# Reading an antibody interface on a DUF2555 protein, mutation by mutation

The target is a small bacterial DUF2555 domain-containing protein. Its site is mostly helical, taking in one stretch with aromatic and basic side chains and another that mixes hydrophobic and acidic ones.

Target sequence: MTAIEMSKRNHIPNLTTEEVEELALRLESDDYRNPFDGLQDWHFLRAIAFQRPELVEPYIHLLDLEAYDEA

The binder is an antibody Fv, and its starting sequences are: VH: EVQLVESGGGLVQPGGSLRLSCAASGFTFSDYIMNWVRQAPGKGLEWVGEIDGFGPLVTTHYAESVKGRFTISRDDSKNSLYLQMNSLKTEDTAVYYCARGPLTVPKKSSDESRAMPWGQGTTVTVSS VL: DIVMTQTPLSLSVTPGQPASISCKSSQSPLYSRKSRRLNWVLQKPGQSPQRLIYEVSKRISGVPDRFSGSGSGTDFTLKISRVEAEDVGVYYCMQSFLQWTFGQGTKLEIK

A model of the two together, with the target as the first chain:
């Protein structure tokens, strides 16, 4: 389920642990056919972290853009 | 040569409204989360809120003290950030700064992207 | 919500002498990465704030090496090994993960 689909079908207050896990696994895999979808998922995870930080706690490392700076 | 220039400050009565603007140049504006921060006379810095967004998913987040009264927006085609302030209170009297937040895209960070530039500020006075 | 508490709120230093500023957060960061979003910001007289230190201890390019940051958990410190006249201003610690939270500021003056 993409970030747009999650926004249309599930309001953030109603997100489940499983749905956030699916989002996080997509970000972890970085297997996007369209890079635009990866950016949307990242922004959605960040929006979830503001409202429901408990759901994002195991995945906080995915919100650190400096994780791409591995030098 | 990164520049952020705030405008739109002024004197307004309690209960009034005011719209602030921040013009950005010298960087790819759409790549960054943007923030508003304020400083009351003789006081410290207080975060007001942020705007994040990409495509159809634009999100805003606010300090509790302004939630429901202030609205942050951006127009990436104009490299501009906005703050709509409604139901103003005397406690909102401050210099308002726009400040560039972190990269909002998965790009490698650099000394320049970490600089966190601020504008010069625009003064809002809420007084009867 | 995280509260950042700085001490002292004001200090006056003879040029060439060291200065030390403490910043304590009200919550231990629940995630170790939150402590990495600890910054020091300087606002010189009549100027806008500028970032000096990011990720607890890393200097922004152009910041002199007499500035050093340290800390872990909830306790953080900014040290200036030899204060110079250009260092005057108000120093803020700042956590920048998601929302931004500032300490009260520490005014540094030359005596």
């Amino acid at each position: 389920m993409t970030a747009i689909e999650m926004s249309k079908r599930n309001h953030i207050p109603n997100l489940t642990t499983e749905e956030v896990e699916e989002l996080a696994l997509r970000l972890e895999s970085d297997d996007y056919r369209n890079p635009f979808d990866g950016l949307q998922d990242w922004h959605f995870l960040r929006a979830i972290a503001f409202q429901r930080p408990e759901l994002v706690e195991p995945y906080i490392h995915l919100l650190d853009l400096e994780a791409y700076d591995e030098a | 040569e990164v520049q952020l220039v705030e405008s739109g400050g002024g004197l307004v009565q309690p209960g009034g409204s005011l719209r602030l603007s921040c013009a950005a140049s010298g960087f790819t504006f759409s790549d960054y989360i943007m923030n508003w921060v304020r400083q009351a006379p003789g006081k410290g810095l207080e975060w007001v809120g942020e705007i994040d967004g990409f495509g159809p998913l634009v999100t805003t987040h606010y300090a509790e003290s302004v939630k429901g009264r202030f609205t942050i927006s951006r127009d990436d085609s104009k490299n501009s950030l906005y703050l709509q302030m409604n139901s103003l209170k005397t406690e909102d009297t401050a210099v308002y700064y726009c400040a560039r937040g972190p990269l909002t895209v998965p790009k490698k960070s650099s000394d320049e992207s970490r600089a966190m530039p601020w504008g010069q500020g625009t003064t809002v006075t809420v007084s009867s | 919500d995280i509260v950042m508490t700085q001490t002292p709120l004001s200090l006056s230093v003879t040029p060439g002498q060291p200065a030390s500023i403490s910043c304590k957060s009200s919550q231990s960061p629940l995630y170790s990465r939150k402590s990495r979003r600890l910054n020091w910001v300087l606002q010189k007289p009549g100027q806008s704030p500028q970032r000096l230190i990011y990720e607890v201890s890393k200097r922004i390019s152009g910041v002199p090496d007499r500035f050093s940051g340290s800390g872990s958990g909830t306790d953080f410190t900014l040290k200036i090994s030899r204060v110079e006249a250009e260092d005057v201003g108000v120093y803020y610690c700042m956590q920048s993960f998601l929302q931004w939270t500032f300490g009260q500021g520490t005014k540094l003056e030359i005596k």

Residues are numbered sequentially along each chain. Binder residues carry a VH or VL label, and unlabelled ones belong to the target. All structures and outcomes are computed, not measured, with each mutation judged by how a model rates the predicted interface. Each variant is built on and compared with the best design so far, the incumbent.

## 1. What does VL L98K do?

Prediction: The variant is far inferior by the score. VL L98, in CDR-L3, rests against R46, A49 and F50, whereas the lysine variant cannot be placed reliably. A positive charge probably suits neither the hydrophobic patch nor the neighboring arginine.

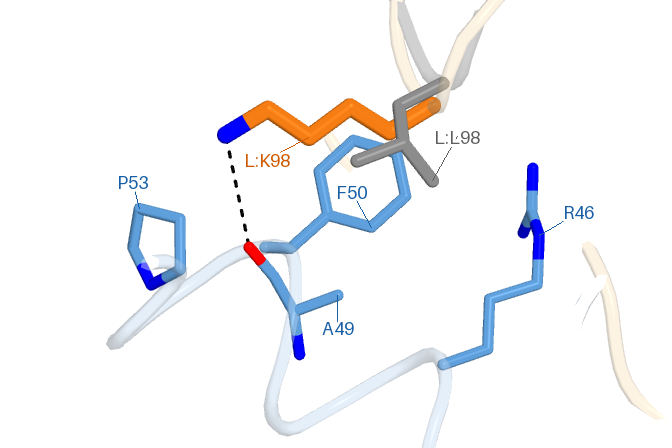
VL L98K with target R46, A49 and F50, showing the old side chain in gray, the new in orange and target residues in blue. Here and below, any dashes link polar atoms that lie close in one sampled model; the description keeps to bonds found in a majority of the models.

## 2. How do VH P56L and VL F97Y fare?

Prediction: The pair underperforms in silico. VH P56 in CDR-H2 has no stable contact, while VL F97 in CDR-L3 lies against I60 and L63. No dependable pose emerges. Burying tyrosine's hydroxyl could be costly, but either mutation may be responsible.

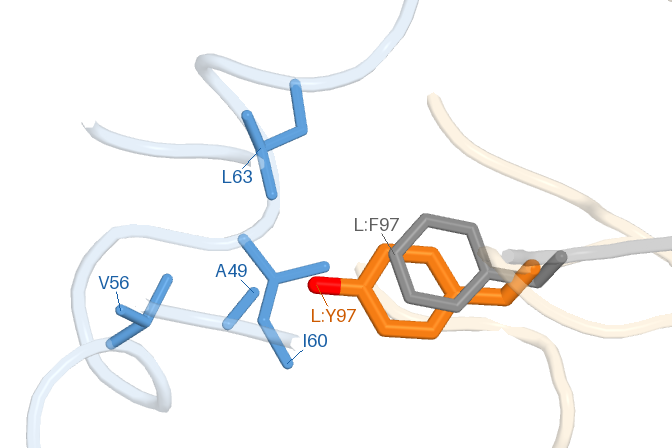
VL F97Y with target A49, V56, I60 and L63.

## 3. What follows from VH F54S and VL L98M?

Prediction: The modelled interface deteriorates sharply. VH F54 in CDR-H2 nestles among F36, L39, Q40 and H43. Serine removes its ring, while methionine puts a more flexible chain at the F50 patch. The resulting pose is uncertain, and the two effects cannot be separated.

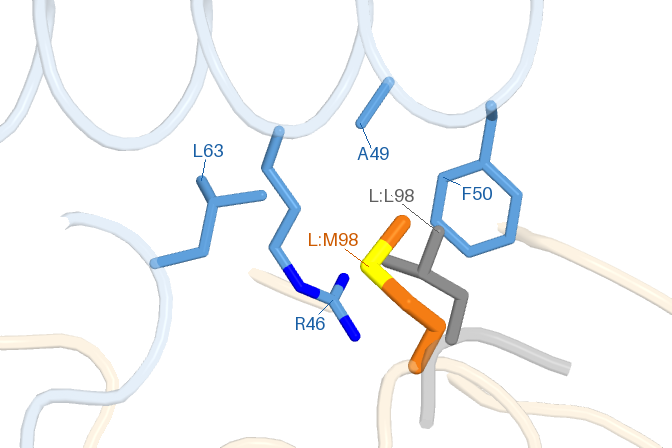
VL L98M with target R46, A49, F50 and L63.

## 4. What about VH F54G alone?

Prediction: This variant is predicted to bind far worse. Glycine has no side chain to lay against F36, L39, Q40 and H43, and no convincing pose is found. The ring's packing appears central, though added loop flexibility may also matter.

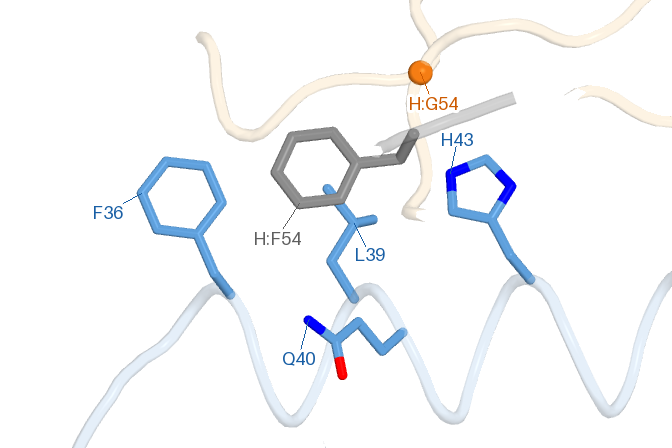
VH F54G with target F36, L39, Q40 and H43.

## 5. How do VH E50Y and VL E55H compare with the incumbent?

Prediction: They are strongly disfavored by the calculation. VH E50 in CDR-H2 forms a salt bridge with R46 and touches F50, while VL E55 in CDR-L2 sits near the like-charged E66. The new pose is unreliable, but losing the bridge and adding bulk plausibly outweigh any relief from repulsion.

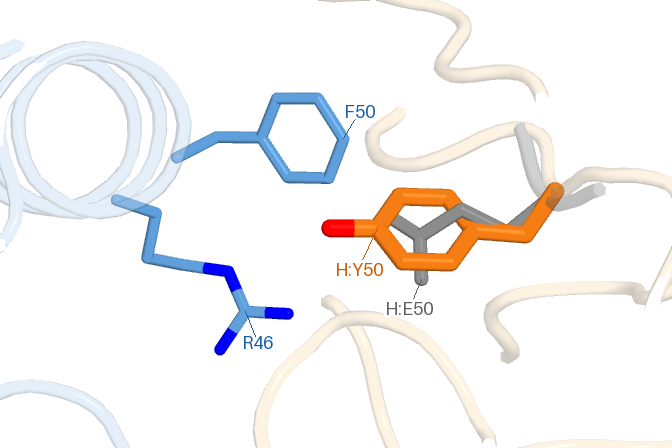
VH E50Y with target R46 and F50.

## 6. What happens with VH K108R and VL Y31K?

Prediction: The score is essentially unchanged, so the incumbent stays. In CDR-H3, VH 108 trades packing on D69 for a glancing contact with A71. In CDR-L1, VL 31 leaves I60 and just grazes E57. VL E55 also comes near the like-charged D69. Neither original contact seems essential.

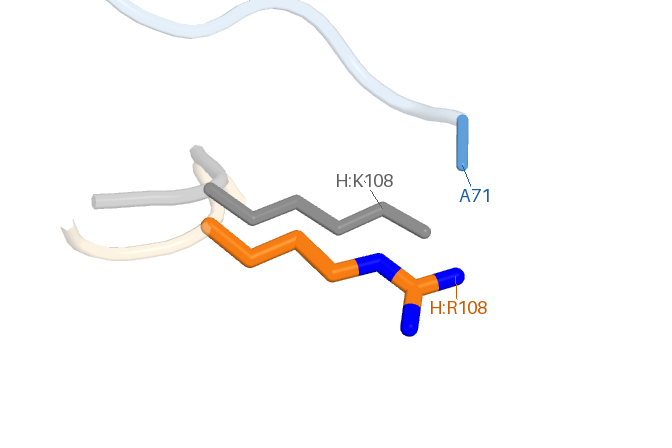
VH K108R with target A71, the old binder overlaid on the new pose.

## 7. What do VH R114I and VL R33G do?

Prediction: The pair outperforms in silico and becomes the incumbent. VH R114 in CDR-H3 only brushes E66, VL R33 in CDR-L1 has no lasting contact, and neither replacement holds one. The contacts do not explain the gain.

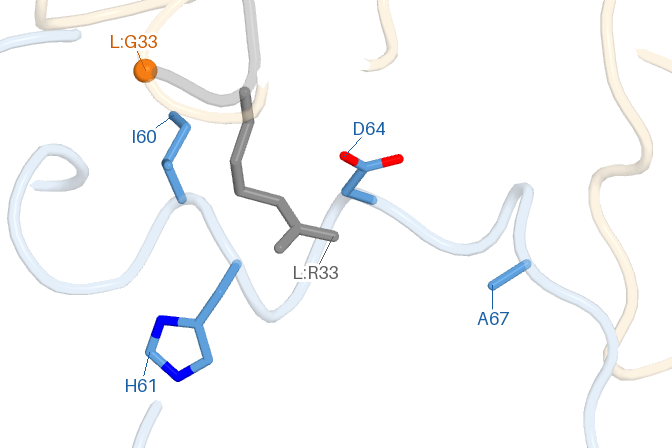
VL R33G with target I60, H61, D64 and A67.

## 8. How does VL R36D fare?

Prediction: It is about level by the score and is not kept. VL R36 in CDR-L1 lies against D64 and A67 and forms a salt bridge with D64. Aspartate gives all this up, which suggests that the bridge contributes little in this design.

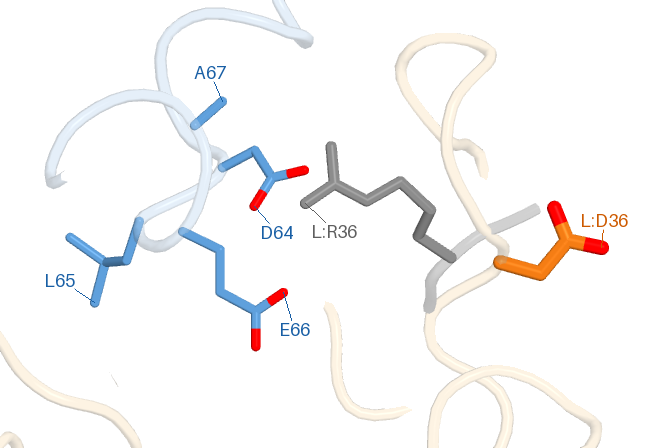
VL R36D with target D64, L65, E66 and A67.

## 9. What comes of VH T104W and VH D111V?

Prediction: The calculation has no clear preference, and the incumbent stands. In CDR-H3, VH T104 touches and hydrogen-bonds to H43, whereas tryptophan meets L27, G38, L39, W42 and L65. VH 111 makes only faint contacts either way.

The pose shifts: VH I33 gains W42 and H43, VH K107 gains a backbone hydrogen bond to D30, and VH F54 loses H43. The gains may simply offset the losses.

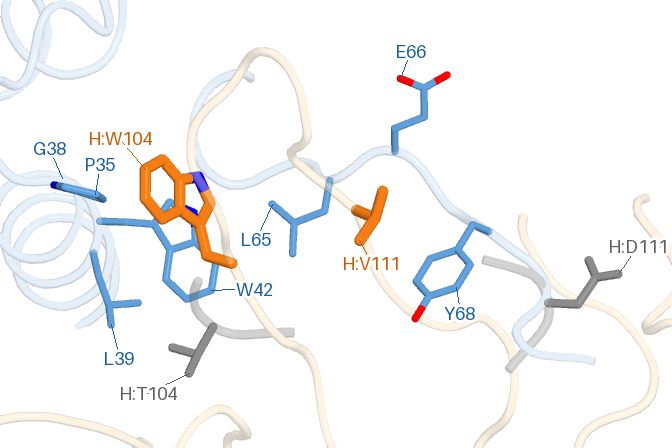
VH T104W and VH D111V with target L39, W42, L65 and Y68, the old binder overlaid on the new pose.

## 10. What does VH D52E do?

Prediction: The variant is inferior by the score. Glutamate keeps this CDR-H2 position's hydrogen bond and packing with H43 and its salt bridge with R46. However, the pose moves and VH T104 loses its backbone hydrogen bond to H43. The extra methylene probably preserves local contacts at a neighbor's expense.

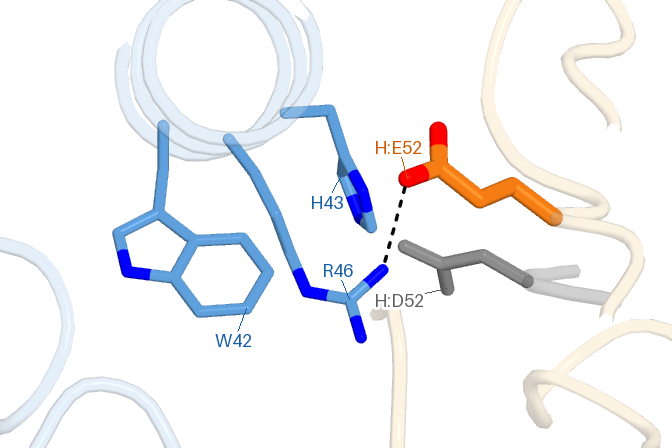
VH D52E with target W42, H43 and R46.

## 11. What about VH S109T and VL E55Y?

Prediction: Binding is predicted to be similar, and neither is retained. VH S109 in CDR-H3 hydrogen-bonds to the E66 backbone and touches Y68, while threonine just leans on E66. VL 55 goes from grazing E66 and A67 to hydrogen-bonding with E66, and VH T59 reaches R9. This looks like an even exchange.

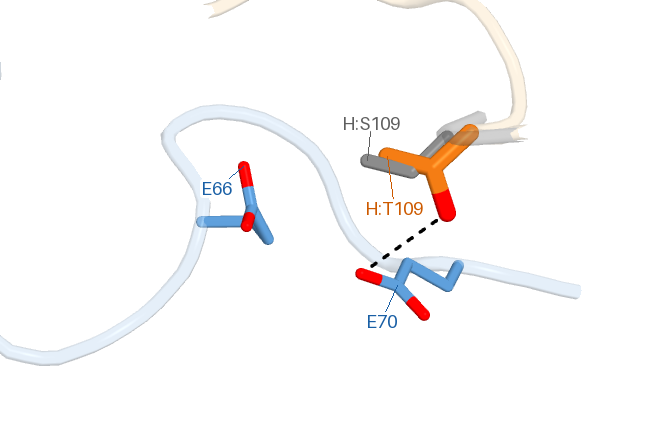
VH S109T with target E66 and E70, the old binder overlaid on the new pose.

## 12. How does VH K108S fare?

Prediction: It roughly ties in silico, leaving the incumbent in place. Serine drops the lysine's packing against D69, but neighboring VH S109 gains a hydrogen bond to that residue, perhaps compensating.

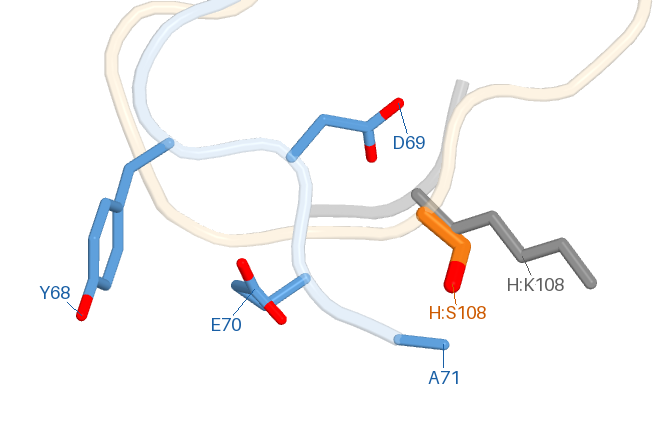
VH K108S with target Y68, D69, E70 and A71.

## 13. What happens with VH P56D?

Prediction: The modelled interface improves, and the mutation is carried forward. Proline has no stable contact, and aspartate only skims I4 and Q40. The pose shifts, though, and VH F54 gains a backbone hydrogen bond to Q40. Replacing the rigid proline may let CDR-H2 settle against the helix.

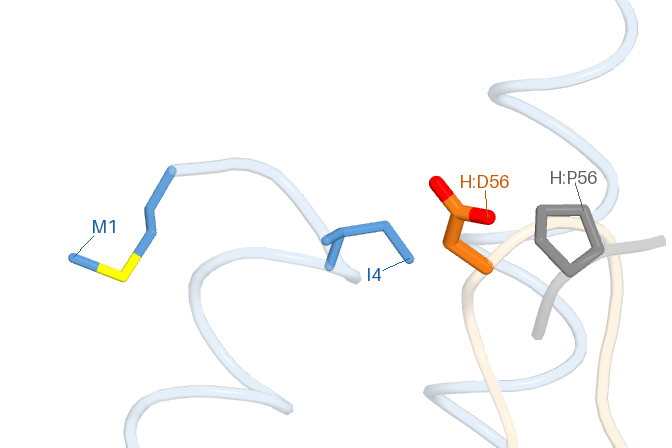
VH P56D with target M1 and I4.

## 14. What do VL L30W and VL L98F do?

Prediction: The pair underperforms badly in silico. VL L30 in CDR-L1 contacts I60, and VL L98 fits against R46, A49 and F50. With both enlarged, no trustworthy pose remains. Crowding is plausible at either position.

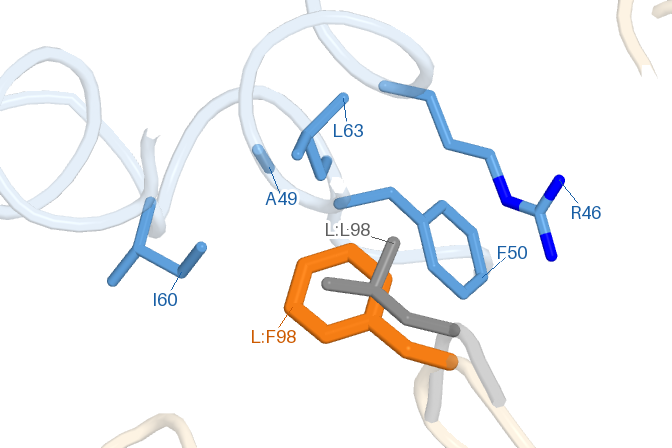
VL L98F with target R46, A49, F50, I60 and L63.

## 15. What follows from VH L103P and VL R37V?

Prediction: The pair is superior by the score and becomes the incumbent. VH 103 in CDR-H3 has no steady contact before or after, and VL 37 in CDR-L1 surrenders a salt bridge with D64.

In the shifted pose, framework VH W47 meets F50, VH P106 meets L65, and VL Y31 replaces VL L30 against I60. The new packing may outweigh the lost bridge, although neither mutation can be credited alone.

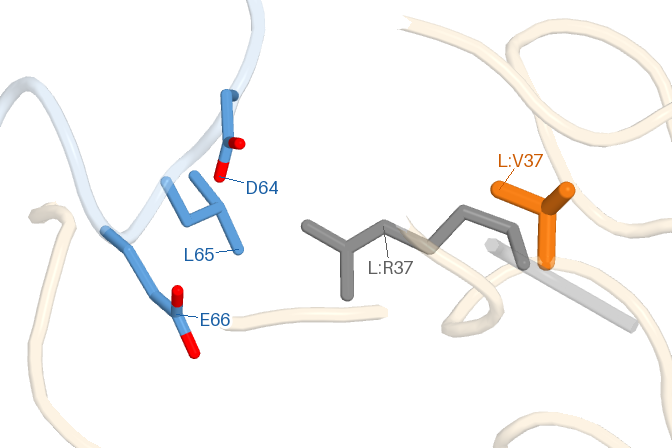
VL R37V with target D64, L65 and E66.

## 16. How does VH F54Q fare?

Prediction: It is predicted to bind much worse. Glutamine keeps none of the phenylalanine's contacts with F36, L39, Q40 and H43. As the pose moves, VH W47 loses F50, and VH D52 and VH L57 stop packing against H43. As with glycine and serine, the missing ring is the likely problem.

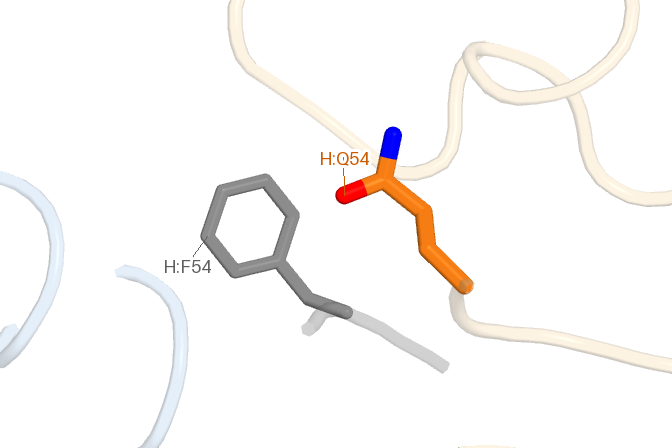
VH F54Q with the old binder overlaid on the new pose and no target residue near enough to draw.

## 17. What comes of VH K108R and VL L98I?

Prediction: The calculation disfavors the pair. VH 108 exchanges a backbone hydrogen bond to D69 for a light touch on E70. At VL 98, isoleucine keeps A49 and F50 but swaps packing on R46 for a backbone hydrogen bond, while VL Q99 gains F50. The tolerance at VH 108 in trials 6 and 12 points toward isoleucine's shape, but those trials used earlier incumbents.

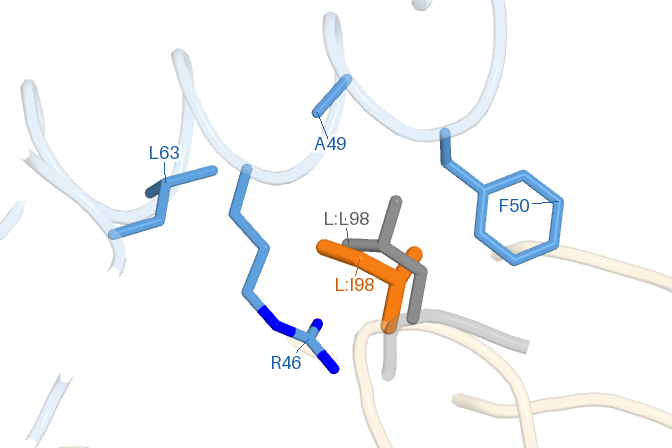
VL L98I with target R46, A49, F50 and L63.

## The best design and what this target wants

The best design comes from trial 15 and is far superior to the start by the score, with a confidently predicted interface. It carries VH P56D, VH L103P, VH R114I, VL R33G and VL R37V.

Final sequences: VH: EVQLVESGGGLVQPGGSLRLSCAASGFTFSDYIMNWVRQAPGKGLEWVGEIDGFGDLVTTHYAESVKGRFTISRDDSKNSLYLQMNSLKTEDTAVYYCARGPPTVPKKSSDESIAMPWGQGTTVTVSS VL: DIVMTQTPLSLSVTPGQPASISCKSSQSPLYSGKSRVLNWVLQKPGQSPQRLIYEVSKRISGVPDRFSGSGSGTDFTLKISRVEAEDVGVYYCMQSFLQWTFGQGTKLEIK

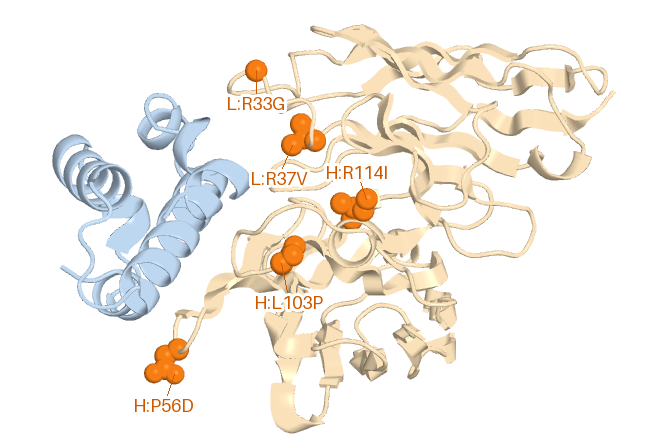
The whole final complex, with the target pale blue, the binder pale orange and side chains that differ from the start as orange spheres.

The predictions favor a close fit along the helix from F36 to F50. They want phenylalanine at VH 54, a short acid at VH 52 for H43 and R46, and leucine at VL 98 against R46, A49 and F50. Paired mutations also suggest keeping glutamate at VH 50 for R46 and phenylalanine at VL 97 for I60 and L63.

Contacts with the acidic stretch from D64 to D69 appear more negotiable, even the salt bridges. The favored replacements make little direct contact themselves and may work by adjusting how the loops sit. The changes to avoid, by these predictions, are removing the VH F54 ring, lengthening VH D52, and putting a positive charge, or probably even a differently shaped hydrophobic side chain, at VL 98.